Fitting a minibinder to the starter acyltransferase domain of stmB

The surface this binder covers is a broad stretch of helices, strands and loops, where aliphatic and aromatic side chains lie alongside charged ones. It belongs to the starter acyltransferase (SAT) domain of stmB, a non-reducing polyketide synthase from Aspergillus ustus.

The target sequence: LLFGDQTVELIPSLQRLLRLSQSSPTAGVFLQNALDVIQRKTSTLSANERSNIGHFESFESILQKYSHTEDTIGVTHTVVICACRLAELIILVENDPSLLGASSKVTALGLCTGLLPAAALAGSRNISDLVSISVDTVAICFRLALELYRRTRHIEEVPGHWAYTILGIPAREMETLLEDFHRSKSTPSHRNVFIGVEEESWLTLFGPPPEFAQLFSYSAKIESAPKLKLAAYGAVH

The starting minibinder, with 64 residues and four strands: SFFFIFAAKLLRRKRDGDTTTYRFILYIYFDDDDDPYILKVTPDITVTRDSTELEIVDAERVRR

Predicted complex (target, then binder):
């Protein structure tokens, strides 16, 4: 699966987005273009894939469908969350264009569906460019989620939290803290917590959930730092 | 066994008419029967009006 951004439920996010799009013509255009992309890609799937992935005529129809079913994680769910994040970003940039040029001052933290929107922001020079790249980003999200679905026939949230974005600790210091931790536990190298993504003002650590629990007990500095738990979606079998 | 993508980074975007190619780095975790590893994959994803095609440009196993 894409690097799942999932601390937010689909239904509340979609409801909020539909309300906000009424006041932002730019977000409305993006959402219509995103819907068109999703519809075109869905229409090219085999009948079997289309029945399993779903078909939808509008974001309102998605909201209606998922309001009455158990939460399931799949291609549609992933793509719709990605689209919601992109629309929210478009609205934010519309209201504050300085976000386009201030990557070092803006923490664009992201999971699979969040990292793709963060990448779209980083690659954009103006709002028009952001909208165009965001539509492509929806297509990319669909293609990646479809690849995962085709290989596993099953996308679900990976149990536990395997990644954390940590603010306020420099990478060099974090490397030292992690080395000390692993040495003190004699952790096998394949179970290490490590820096998976390094940016100017934040880090994303990756590792097994039990090791994170022990790490947070070991280091008060890491435990007390502002952090985001990251959900991931993938194949578990 | 399981795997998932846990990080992504856009390296470059190249537009040529109606075609845009995006190059990413993807970090994929694999738990392969108690021998977990990370794969660093570099795909080119080419978006056109009618298609989104993926080509792996590079892949390497990252030491843990």
């Amino acid at each position: 699966l894409l690097f799942g951004d999932q601390t937010v439920e689909l239904i509340p996010s979609l409801q909020r987005l539909l309300r906000l799009s009424q006041s932002s013509p730019t977000a409305g255009v993006f959402l219509q273009n995103a819907l068109d992309v999703i519809q075109r890609k869905t229409s090219t799937l085999s009948a079997n894939e289309r029945s399993n992935i779903g078909h939808f005529e509008s974001f309102e129809s998605i909201l209606q469908k998922y309001s009455h079913t158990e939460d399931t994680i799949g291609v549609t769910h992933t793509v719709v969350i990605c689209a919601c994040r992109l629309a929210e970003l478009i609205i934010l940039v519309e209201n504050d264009p300085s976000l386009l040029g201030a990557s070092s001052k803006v923490t664009a933290l992201g999971l699979c569906t969040g990292l793709l929107p963060a990448a779209a922001l980083a690659g954009s020079r103006n709002i028009s460019d952001l909208v165009s790249i965001s539509v492509d980003t929806v297509a990319i999200c669909f293609r990646l989620a479809l690849e995962l679905y085709r290989r596993t026939r099953h996308i679900e949230e990976v149990p536990g939290h395997w990644a954390y974005t940590i603010l306020g600790i420099p990478a060099r210091e974090m490397e030292t803290l992690l080395e000390d931790f692993h040495r003190s536990k004699s952790t096998p190298s394949h179970r290490n917590v490590f820096i998976g993504v390094e940016e100017e003002s934040w880090l994303t650590l990756f590792g097994p959930p039990p090791e994170f629990a022990q790490l947070f007990s070991y280091s008060a500095k890491i435990e007390s730092a502002p952090k985001l738990k990251l959900a991931a979606y993938g194949a578990v079998h | 066994s399981f795997f998932f993508i846990f990080a992504a980074k856009l390296l470059r975007r190249k537009r040529d008419g109606d075609t845009t190619t995006y190059r990413f780095i993807l970090y994929i975790y694999f738990d392969d029967d108690d021998d977990p590893y990370i794969l660093k994959v570099t795909p080119d994803i080419t978006v056109t009006r009618d298609s989104t095609e993926l080509e792996i440009v590079d892949a390497e196993r990252v030491r843990r």

All structures and binding changes here are computed predictions, not experimental observations. Each mutant is made from the best design so far, called the parent, and compared with it. Changes are always in the binder.

What do P36Q and T52E do? The mutant is predicted to bind worse, though with some doubt. On strand 4, glutamate forms a salt bridge with target K41, but the backbone hydrogen bond to target R143 goes. Loop residue 36 loosens its hold on target H190, and binder F3 loses its backbone pairing with target A235. These losses may outweigh the new charge pair, and the parent stays.

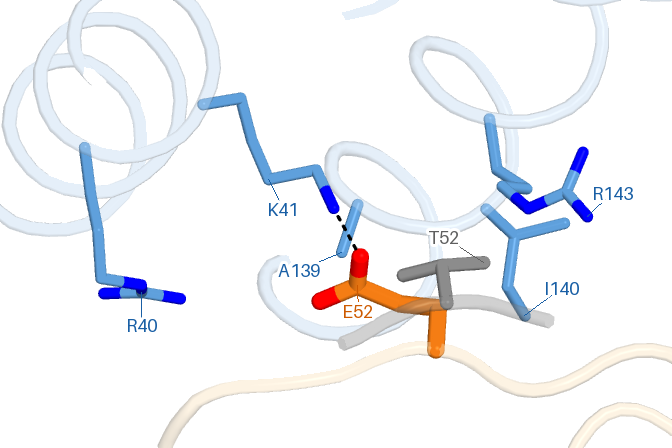
T52E near target R40, K41, A139 and R143, with the old side chain gray, the new one orange and target residues blue. Throughout, dashed lines are the polar contacts of just the one model drawn; the text follows the consensus of the predictions, so the two can differ.

How about F3I, F4W and L54Q? Predicted binding is far worse, so all are dropped. In the parent, strand 1 residue F4 nestles among target V158, W162, F206 and A232, while its neighbor F3 meets target L148 and T152. Tryptophan may be too bulky at position 4, but the mutant cannot be placed reliably, and no single change can be blamed.

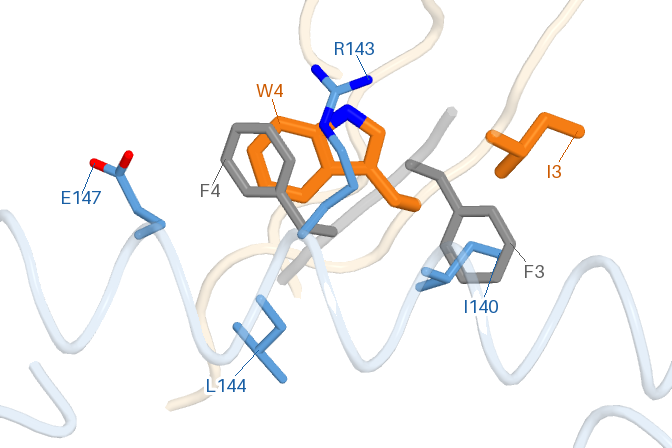
F4W and F3I, with the old binder overlaid on the new pose, near target I140, R143, L144 and E147.

What follows from I5L, I38L and T52V? Binding is predicted to stay about the same. Binder L5 reaches target L111 and pairs its backbone with target Y233, while L38 on strand 3 spreads from target F194 to G196 and F206. Valine at 52 lacks threonine's hydroxyl and loses the hydrogen bond to target K41. Gains and losses may cancel, and the parent is kept.

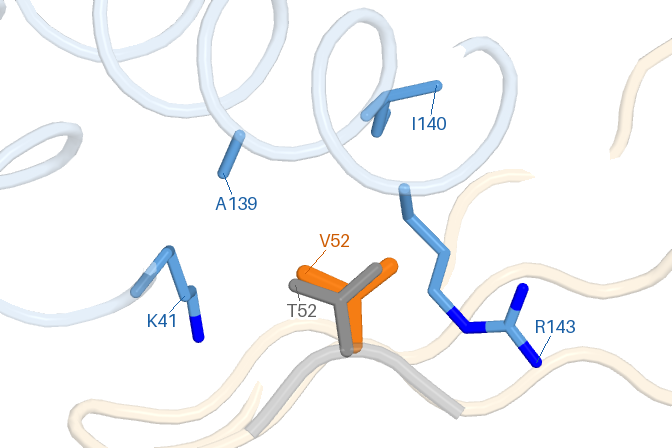
T52V beside target K41, A139, I140 and R143.

Where do F2W, T20K and Y22H lead? This mutant is predicted to bind far worse, has no dependable pose, and is set aside. In the parent, F2 rests against target V158, W162 and V236, and Y22 on strand 2 hydrogen-bonds to target D136 while covering I140. The shorter histidine may be unable to do both jobs, though the other changes could also be responsible.

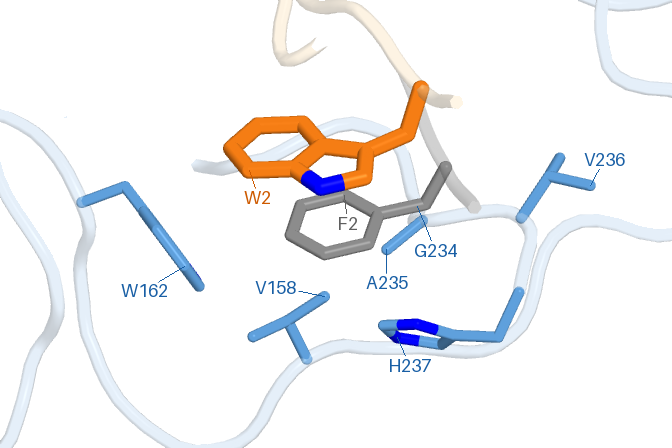
F2W with target V158, W162, V236 and H237.

What happens with I5Y, T20N and P36Y? The model predicts far worse binding, and the parent stands. Binder I5 has no consistent partner in the parent, T20 only grazes target D136, and P36 leans on target H190. Two large rings might crowd the interface, but with no trustworthy pose, the contacts cannot explain the drop.

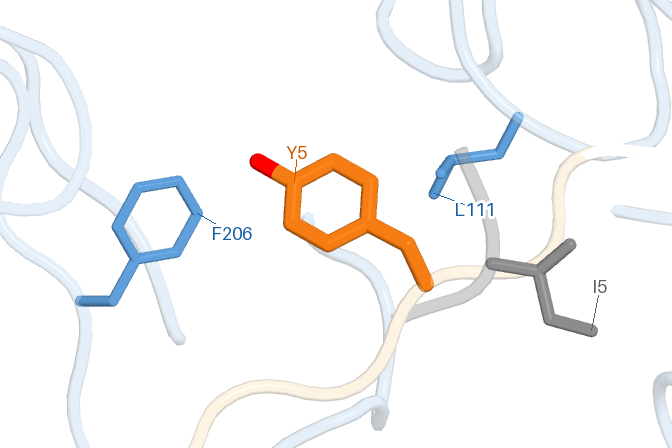
I5Y, with the old binder overlaid on the new pose, near target L111 and F206.

How do F3I, I5L and F6I fare? Together they are predicted to bind slightly better, and this mutant becomes the parent. All lie on strand 1. Binder I3 gives up the ring's contacts with target L148 and T152 but keeps the backbone bond to A235. L5 now meets target L111's helical neighbor L115, I6 touches target L111 as well as F206, and binder K9 gains a salt bridge with target E199. Aliphatic side chains may seat the strand more snugly on this hydrophobic patch.

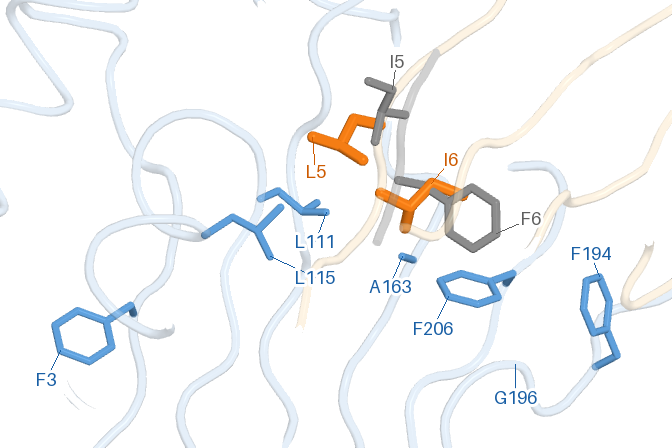
F6I and I5L among target residues including L111, L115, F194 and F206.

What comes of the loop changes D34G and P36Q? Predicted binding hardly moves, and neither is kept. Glutamine stays against target H190 and adds a hydrogen bond to its backbone, while residue 34 remains at the fringe. An exposed hydrogen bond competes with water, which may be why it earns so little.

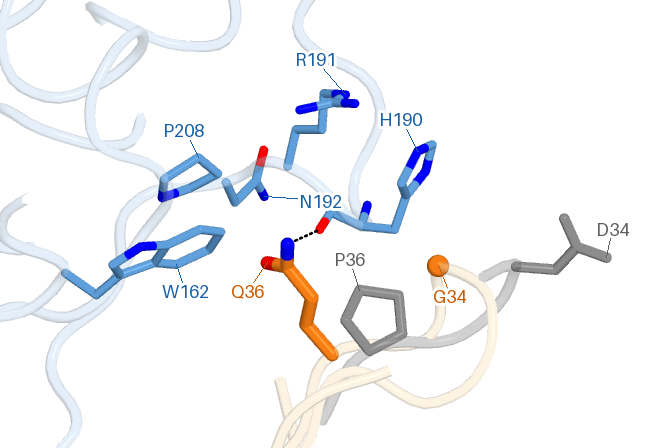
P36Q and D34G near target W162, H190, R191 and N192.

What if F2N accompanies P36Q? The pair is predicted to bind worse and is discarded. Binder N2 hydrogen-bonds to the backbone of target H237 but surrenders the ring's contacts with target V158, W162 and V236. The salt bridge from binder K9 to target E199 also disappears. Either loss could matter in this combination.

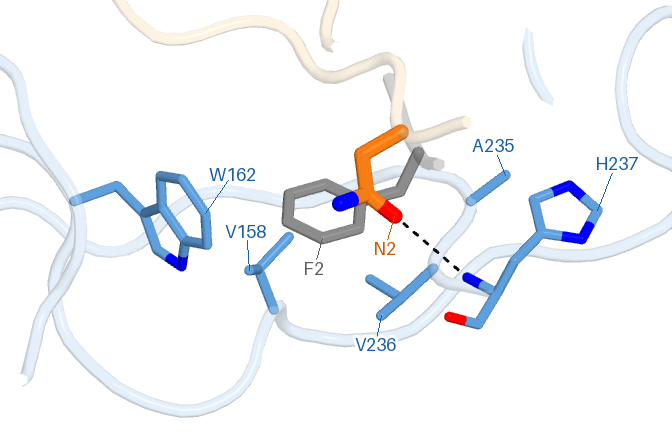
F2N beside target V158, W162, V236 and H237.

And F2N with L54I? The prediction is roughly level with the parent, which stays. Here N2 merely brushes target A235, V236 and H237, while I54 on strand 4 settles against target R143 and binder L5 reaches target C112. The added packing may make up for the missing ring.

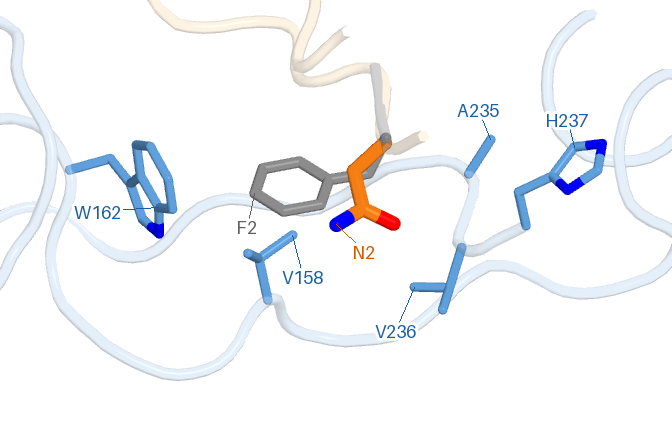
F2N with target V158, W162, A235, V236 and H237.

What is the effect of F4M and R63H? Computed binding is essentially unchanged, so neither carries forward. Methionine holds on to target W162 and A232, though not V158, suggesting that a flexible hydrophobic chain can stand in for the ring. Near the binder's C-terminus, histidine loses the contact arginine makes with target F194, but binder Y29 picks that residue up.

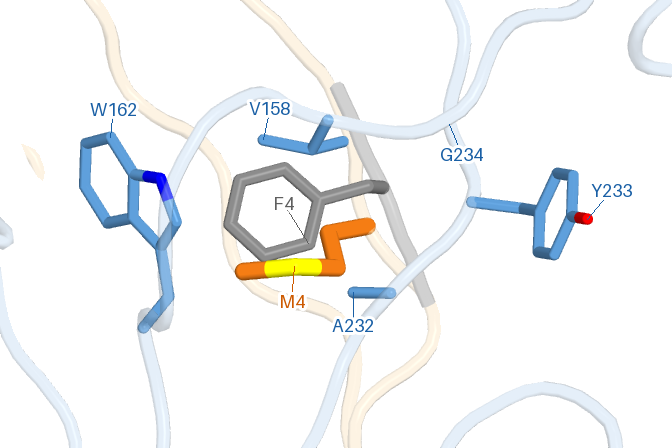
F4M near target V158, W162 and A232.

How does a mutant with Y27E, P36Q and S51D do? It is predicted to bind worse, with an uncertain placement, and is dropped. In the parent, Y27 on strand 2 lies against target V197, and a carboxylate would be a poor partner for that nonpolar side chain. This is plausible but unproven, since two loop residues change as well.

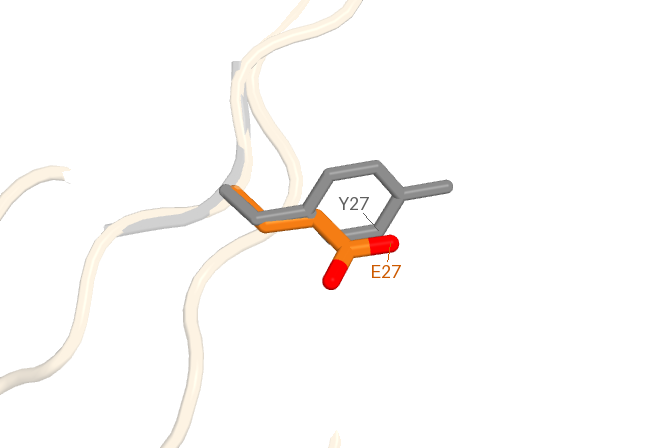
Y27E, with the old binder overlaid on the new pose and no target residue close enough to draw.

What about K9E, F24Y and R63H? Predicted binding is much the same, and the parent remains. Reversing the charge at 9 removes the salt bridge with target E199, and H63 lets go of target F194, while Y24 on strand 2 still covers target L116 and I140. The pose shifts, bringing new contacts with target G234 and H237. The salt bridge seems dispensable, at least in this arrangement.

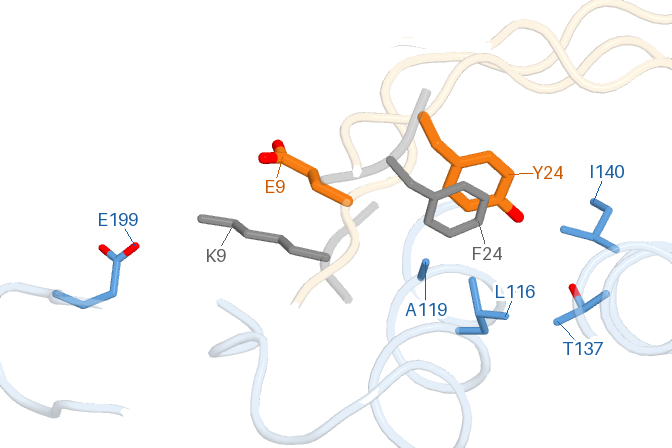
F24Y and K9E with target L116, A119, I140 and E199.

What do I3L and S51D bring? No real difference in binding is predicted, and neither is adopted. Leucine keeps the backbone bond to target A235, as fits a contact made through the main chain. Loop residue D51 gains a backbone hydrogen bond to target K41 but no salt bridge. Elsewhere, binder L5 gains contacts while A8 slips off target L115.

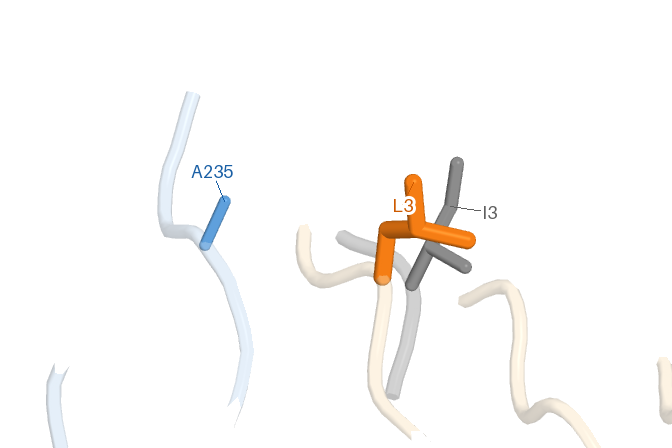
I3L next to target A235.

How do A8V and Y22W turn out? The mutant is predicted to bind far worse and is rejected. In the parent, the small A8 on strand 1 sits against target L115, and Y22 hydrogen-bonds to target D136. Both replacements add bulk, and tryptophan lacks the hydroxyl. Crowding or the lost bond could be at fault, but there is no reliable pose to check.

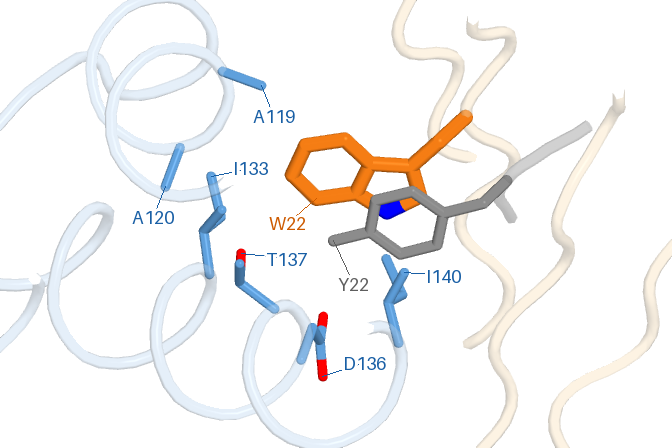
Y22W among target A119, I133, D136 and I140.

What results from R13L and D34T? This mutant is predicted to bind better and becomes the parent. On strand 1, R13 had formed a salt bridge with target D129. Leucine instead lies against target G123, where the lack of a side chain leaves room, and binder R15 takes over the bridge. The binder thus seems to gain a nonpolar contact while keeping the charge pair. T34 has no lasting target contact, though its contribution cannot be separated.

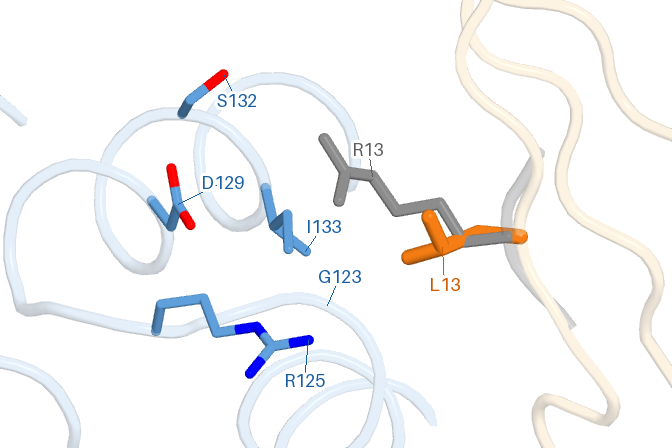
R13L near target G123, R125, D129 and I133.

What do F2N and L54I do in this parent? They are predicted to bind better, and both are kept. Binder N2 touches target V236 and hydrogen-bonds to the backbone of H237, while I54 again meets target R143. The same pair was neutral earlier, but in this parent F2 rests only on target V236, so there may be less to lose by removing the ring.

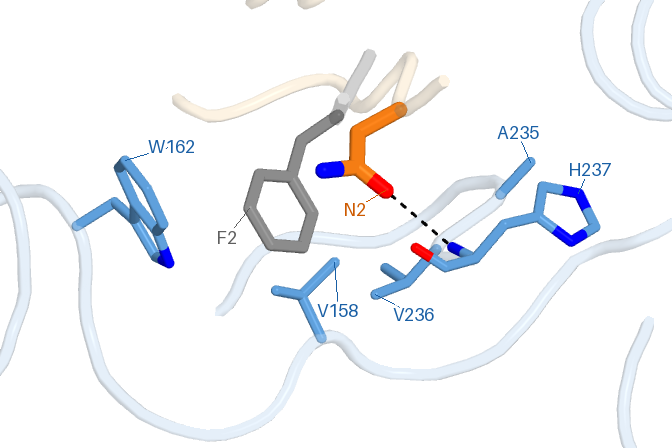
F2N alongside target V158, W162, V236 and H237.

That mutant is the best design overall, carrying F2N, F3I, I5L, F6I, R13L, D34T and L54I. It is predicted to bind far better than the starting design, with moderate confidence in the modelled interface.

Its sequence: SNIFLIAAKLLRLKRDGDTTTYRFILYIYFDDDTDPYILKVTPDITVTRDSTEIEIVDAERVRR

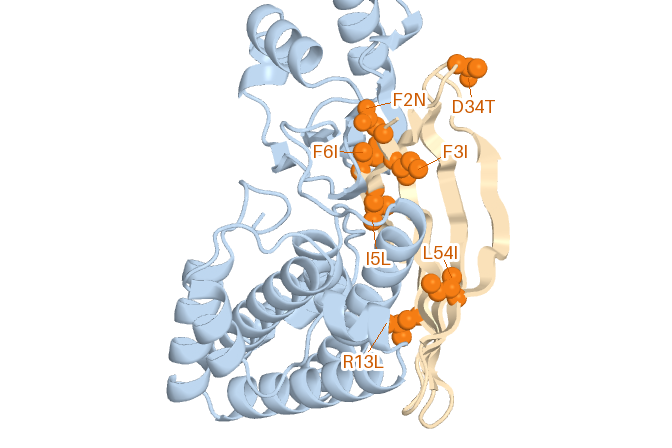
The whole final complex, with the target pale blue, the binder pale orange and the side chains that differ from the start as orange spheres.

For this target, the predictions favor a first strand that pairs its backbone with target A235, Y233 and G110 through binder positions 3, 5 and 8. Its preferred side chains are mostly hydrophobic: isoleucine or leucine at 3, phenylalanine or methionine at 4 against target W162, leucine at 5, and isoleucine at 6 against target F206. Further along, they favor leucine at 13, with arginine at 15 facing target D129. Asparagine at 2 with isoleucine at 54 helps only in the background carrying R13L and D34T.

On strand 2, the favored designs keep aromatic rings: tyrosine at 22 for target D136 and I140, phenylalanine or tyrosine at 24 for target L116, and tyrosine at 27 for target V197. Aliphatic residues at 38, 45 and 47 cover target F194 and I140. The predictions argue against extra bulk at 4, 5 or 8, replacing Y22, and putting an acid at 27, although each warning comes from mutants with several changes. New polar contacts in the loops bring little predicted benefit, so hydrophobic fit and backbone pairing appear to come first.